The binder covers a largely helical surface of the ATP-dependent Clp protease ATP-binding subunit ClpC from Nocardia, where aromatic side chains lie among charged ones and beside a short polar loop. Every structure and effect described here is a prediction, and none rests on a binding measurement.

The target's sequence is: MTTPDATLTLTPRTNWIFGYAQAVARERGHDHIGPEHIQLAILDNADSVPAQVLSGLGRLPRELAEAVSAAMRADDYEPAATRNRIVGAAGDLARNLGHDHIGVEHLQLALLRNRDSLATRELAGAGVDLDEFENALTEAAGG

The starting minibinder, 65 residues long, is: SIEELIKEAEKAEEKAKTPEELYEVAWILLDILNNSPISKENFKKAVRLIKKILDKIEKIFAEQQ

Here is the predicted structure of the unmutated complex.
Amino acid sequence: MTTPDATLTLTPRTNWIFGYAQAVARERGHDHIGPEHIQLAILDNADSVPAQVLSGLGRLPRELAEAVSAAMRADDYEPAATRNRIVGAAGDLARNLGHDHIGVEHLQLALLRNRDSLATRELAGAGVDLDEFENALTEAAGG
Amino acid sequence: SIEELIKEAEKAEEKAKTPEELYEVAWILLDILNNSPISKENFKKAVRLIKKILDKIEKIFAEQQ
Repeated sequence: MTTPDATLTLTPRTNWIFGYAQAVARERGHDHIGPEHIQLAILDNADSVPAQVLSGLGRLPRELAEAVSAAMRADDYEPAATRNRIVGAAGDLARNLGHDHIGVEHLQLALLRNRDSLATRELAGAGVDLDEFENALTEAAGG
Repeated sequence: SIEELIKEAEKAEEKAKTPEELYEVAWILLDILNNSPISKENFKKAVRLIKKILDKIEKIFAEQQ
């Protein structure tokens, strides 16, 4: 098995999203960054590509963020330590689209790959058509 | 000091008029949060200010639509 040809660089906004997700996790007393922290960070950035796509589909990123946040307050919630896996998936998605950097759009596509995660289930529960979102996001990313 | 930097960021946020100016303040706050020792109290203040900044950016963006 050969190694990937190149490790893609995160865009500045993608780096900011991870830094903010870390602060969100710390605020909640969580030791790890998981899908929920990353999803909240994306939704809190209203001018991010994924938030814009959701707005174009008639959804309010603020309301979606509240749904995810509320689910994280459950007594049995335990964040998964999945940051590296999510970054890896985002890189794969960026490469498959012929892109040379990992943007917030790739991060969101990577999150959507895991339909069983709390973050993704909460989007669906709040009325987001996940297939529609994934398709619109892929189109906005220039795939 | 960290507390003084947060107070200056708060003043900068109040004066900021564009998303670019607001993100500049948010970057400074995030750098403090993630790269400096910080008390629990100052951490909460910085996070609240970042969220306030993001809310302002949301409103500006919505008004430009």

The binder's second and third helices lie across the target's W16 and Y20, reaching R26 and E27 at one end of the site and the loop from N45 to D47 at the other. Each variant makes one substitution in the template, meaning the best design so far, and is compared with it.

Does D to Q at position 55 improve complementarity at the interface with the target? No, predicted binding is about the same. D55, on the binder's third helix, forms a salt bridge with target R62, which the neutral glutamine only grazes. That charge pair seems to contribute little, and the template keeps D55.

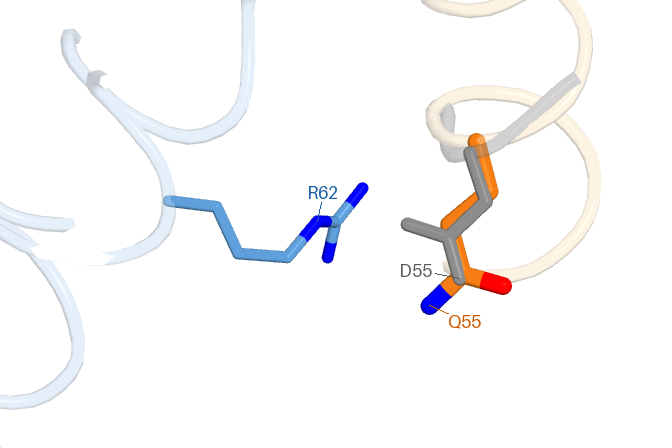
D to Q at position 55, with the old side chain in gray, the new one in orange and target R62 in blue. Here and below, any dashes link polar atoms that lie close in one sampled model; the text follows the consensus of the predictions, so the two can differ.

Does the variant with P to I at position 19 lose affinity for the target? No, it gains predicted affinity and becomes the template. The proline, in the second helix, has no steady target contact, and isoleucine only brushes target D47. So light a touch does not explain the gain, though replacing proline may suit the helix.

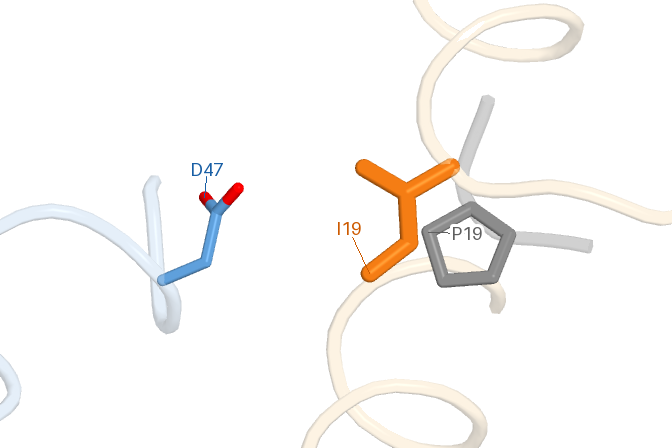
P to I at position 19, shown with target D47.

Does W to E at position 27 weaken binding? No, modelled binding looks unaffected. W27, on the second helix, rests against target N15 and W16, whereas glutamate hardly reaches W16. The large ring appears dispensable, although it stays in the template.

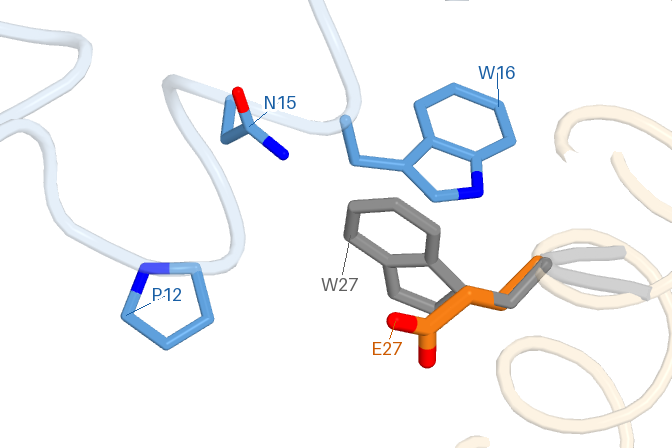
W to E at position 27, shown with target P12, N15 and W16.

Does L to Y at position 30 improve the fit to the target? No, predicted binding is far worse. L30, on the second helix, nestles against target W16 and G19. With tyrosine the binder cannot be placed reliably, so its contacts are unknown, but a plausible inference is that the ring is too large to sit so near the target's helix.

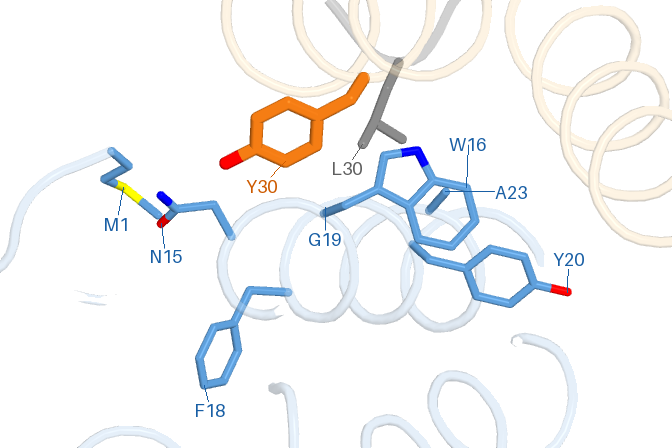
L to Y at position 30, among target residues including W16, G19 and Y20.

Does the variant with Y to T at position 23 lose affinity? Yes, the predicted loss is large. From the second helix, Y23 hydrogen-bonds to target R13, N45 and D47 while leaning on R13 and W16. Threonine retains only a faint contact with R13, probably because it is too short to carry its hydroxyl to those partners.

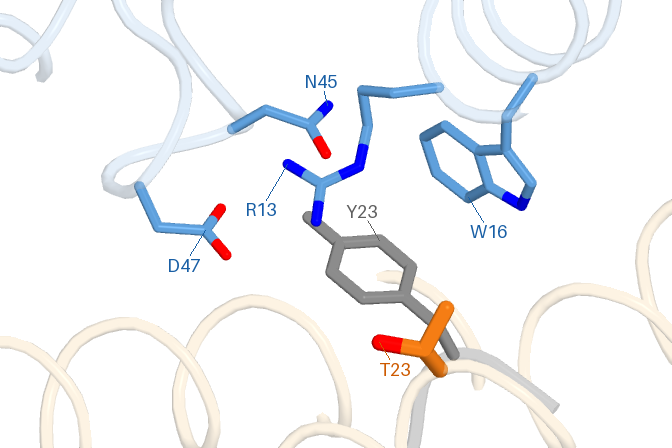
Y to T at position 23, shown with target R13, W16, N45 and D47.

Does L to V at position 33 weaken binding? No, it is predicted to strengthen it, and V33 joins the template. Leucine at this second-helix position only skims target A23 and R26. With valine, the residue's backbone hydrogen-bonds to R26, and binder N34 settles against target Q22. The smaller side chain may let this end of the helix sit closer.

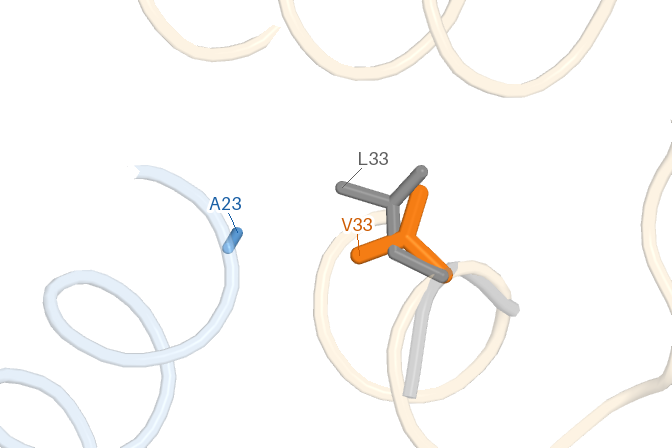
L to V at position 33, shown with target A23.

Does W to T at position 27 improve complementarity? No, computed binding is essentially unchanged, and the template stays. Tryptophan lies against target N15 and W16, while threonine contacts W16 and hydrogen-bonds to it. Binder F43 also meets target A23. The new contacts may simply offset the loss of the ring.

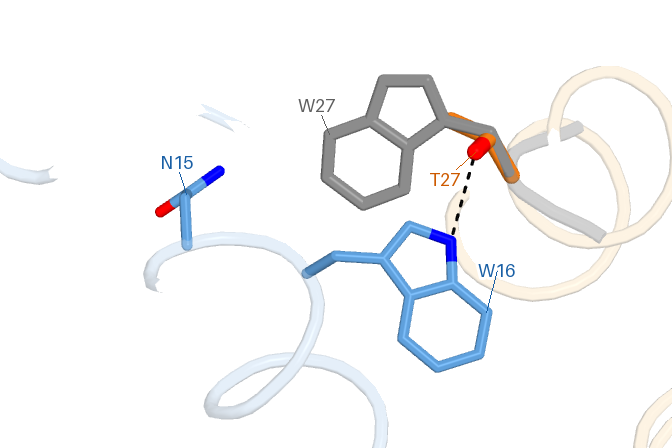
W to T at position 27, shown with target N15 and W16.

Does the variant with V to Y at position 33 lose affinity? Yes, predicted affinity falls. Tyrosine hydrogen-bonds to the backbone of target G19 and rests on A23, while binder F43 and V47 gain contacts with target A23 and E27, respectively. However, the backbone bond to target R26 goes, binder L30 leaves target Y20, and binder N34 leaves target Q22. The bulky ring seems to shift the helix into a poorer position.

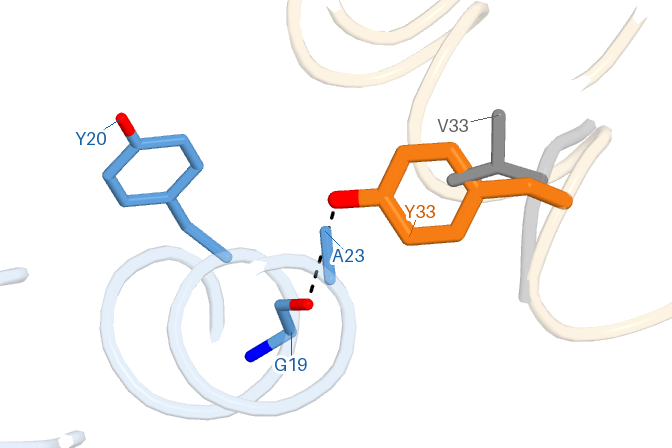
V to Y at position 33, shown with target G19, Y20 and A23.

Does Y to Q at position 23 weaken binding? Yes, it is predicted to. Glutamine keeps the hydrogen bond to target D47 but loses those to R13 and N45, along with the ring's packing against R13, W16 and D47. Binder N34 and F61 also part from target Q22 and A46, respectively. A flexible polar side chain apparently replaces only part of what tyrosine offers.

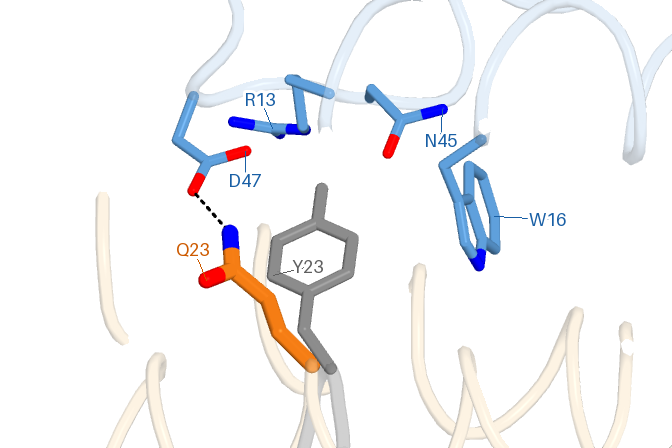
Y to Q at position 23, shown with target R13, W16, N45 and D47.

Does F to Y at position 43 improve the fit at the interface? No, modelled binding worsens. F43, on the third helix, lies against target R26 and E27. Tyrosine keeps both contacts and adds a hydrogen bond to the backbone of target A23, so the contacts leave the loss unexplained.

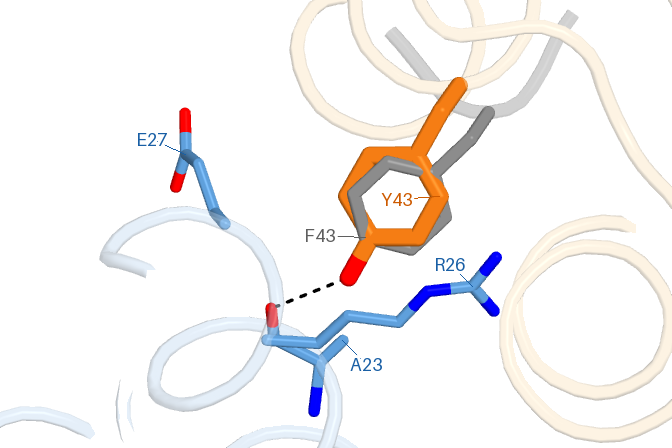
F to Y at position 43, shown with target A23, R26 and E27.

Does the variant with W to E at position 27 lose affinity now that the template carries V33? No, predicted affinity is preserved. Once again, packing against target N15 and W16 gives way to a glancing contact with W16, which suggests that little depends on this side chain. The template retains W27.

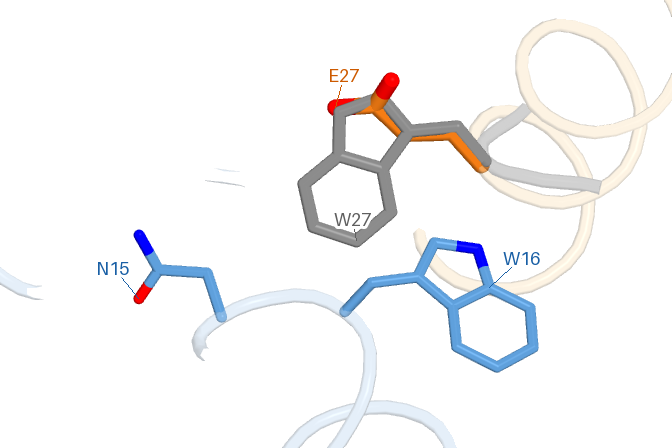
W to E at position 27, shown with target N15 and W16.

Does L to F at position 30 weaken binding? Yes, severely, according to the prediction. Phenylalanine touches target W16, G19 and Y20 just as leucine does, and binder N34 gains a hydrogen bond to the backbone of target A23. Yet binder Y23 loses its bond to target R13, and binder I50 loses contact with target W16. As with tyrosine, the ring may be too bulky for this spot.

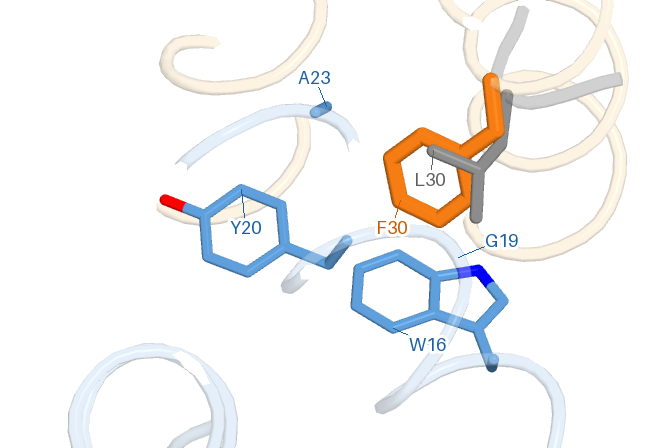
L to F at position 30, shown with target W16, G19, Y20 and A23.

Does F to E at position 61 improve complementarity with the target? No, predicted binding worsens. F61, on the third helix, covers target A46, D47 and Q52. Glutamate hydrogen-bonds to Q52 but puts a negative charge against D47, where repulsion is likely. Binder I57 gains contact with target D47, but binder Y23 loses its bond to target R13 and binder L54 leaves target W16.

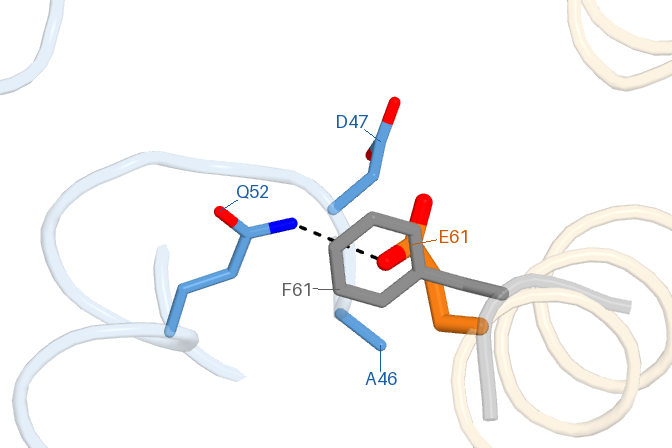
F to E at position 61, shown with target A46, D47 and Q52.

Does the variant with D to H at position 55 lose affinity? No, computed affinity holds, and the template is unchanged. A hydrogen bond to target R62 replaces the salt bridge. As with glutamine, the negative charge seems optional, perhaps because binder E58 also pairs with that arginine.

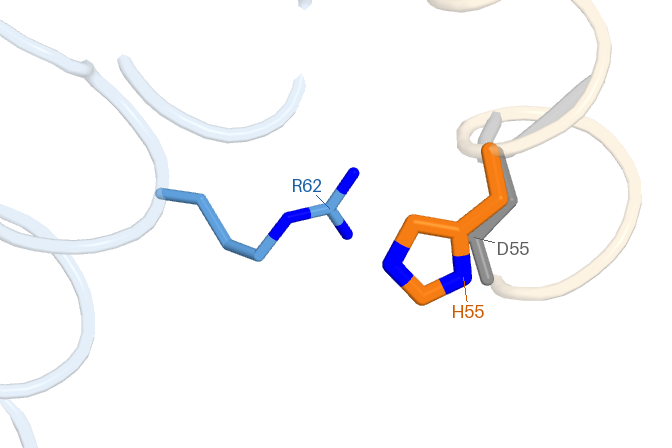
D to H at position 55, shown with target R62.

Does I to W at position 50 weaken binding? Yes, it is expected to weaken it greatly. I50, on the third helix, fits against target W16 and Y20. Tryptophan keeps Y20 but trades W16 for target A23. Its much larger ring probably cannot fit the space that isoleucine occupies.

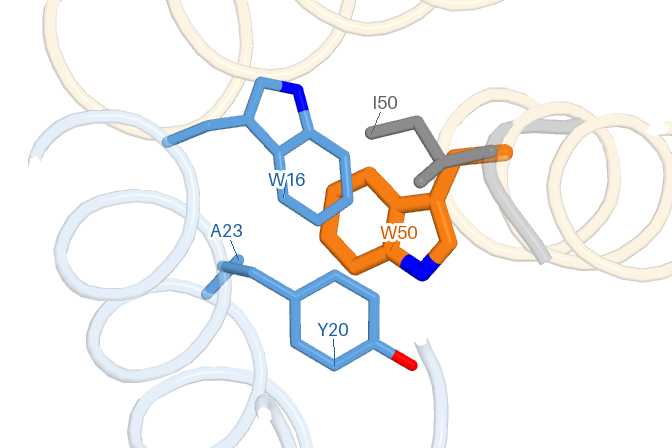
I to W at position 50, shown with target W16, Y20 and A23.

Does A to G at position 26 improve complementarity at the interface? Yes, predicted binding improves, and G26 enters the template. Alanine, on the second helix, presses on target W16, which glycine scarcely meets. Binder Y23 gains a backbone hydrogen bond to target W16 and packing against N45, while binder L54 reaches target D44. Removing the methyl group may allow a closer approach that outweighs glycine's usual cost to a helix.

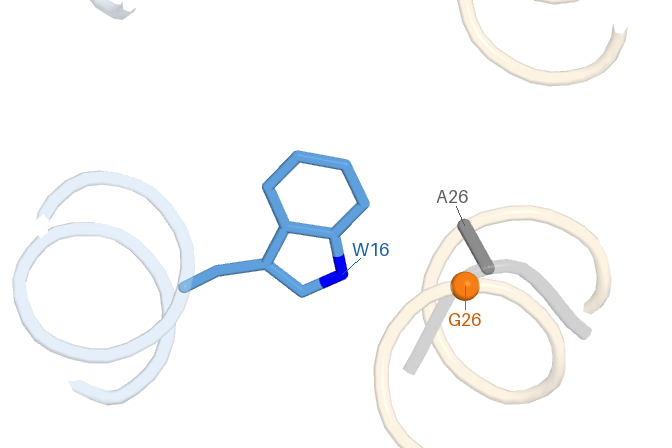
A to G at position 26, shown with target W16.

Does the variant with I to L at position 50 lose affinity? No, predicted affinity is about the same, and I50 stays. In this template isoleucine contacts only target Y20, whereas leucine reaches W16 too, and binder W27 picks up target P12. A similarly sized aliphatic side chain seems acceptable, though the added contacts bring no clear benefit.

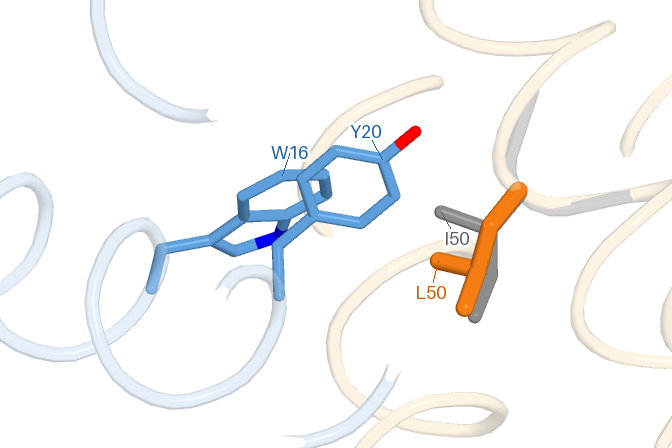
I to L at position 50, shown with target W16 and Y20.

Does Y to V at position 23 weaken binding? Yes, modelled binding is weaker. The backbone hydrogen bond to target W16 survives, but the bonds to N45 and D47 vanish, along with all of the ring's packing. Binder I57 gains contact with target D47, apparently too little to make up for the tyrosine.

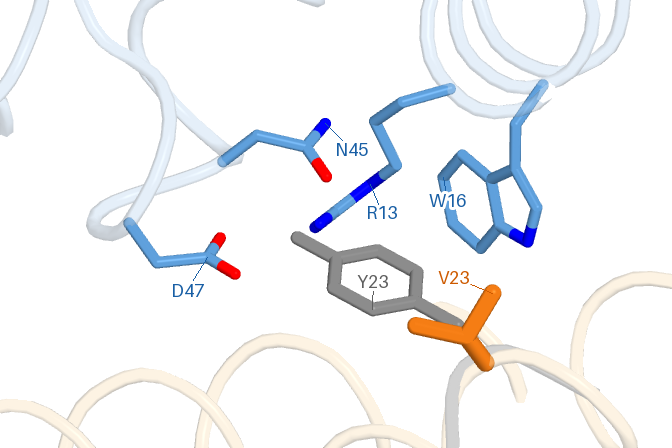
Y to V at position 23, shown with target R13, W16, N45 and D47.

The best design combines P to I at position 19, L to V at position 33 and A to G at position 26. It is predicted to bind far better than the start, and its interface is modelled with confidence.

Its sequence is: SIEELIKEAEKAEEKAKTIEELYEVGWILLDIVNNSPISKENFKKAVRLIKKILDKIEKIFAEQQ

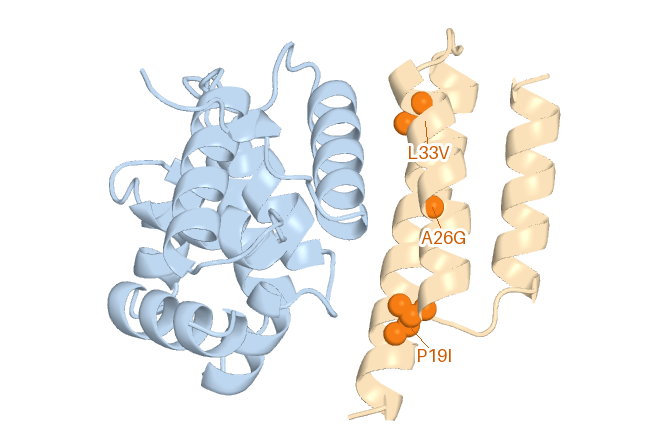
The whole final complex, with the target in pale blue, the binder in pale orange and the side chains that differ from the start as orange spheres.

The predictions favor a binder that fits closely around target W16, G19 and Y20 and reaches the neighboring loop. Binder positions 23, 30 and 50 appear to carry the interface. Position 23 does best with tyrosine, which combines ring packing with hydrogen bonds to target N45 and D47. Position 30 favors leucine, and position 50 takes isoleucine or leucine. Small residues are preferred nearby, glycine at 26 and valine at 33, while phenylalanine suits 43 and 61 at opposite ends of the site. Isoleucine outperforms proline at 19, and positions 27 and 55 tolerate the replacements tried.

The predictions argue against aromatic bulk at binder positions 30, 33 and 50, smaller side chains at 23, an added hydroxyl at 43, and a negative charge at 61 beside target D47. On this surface, a close fit appears to matter more than an extra hydrogen bond.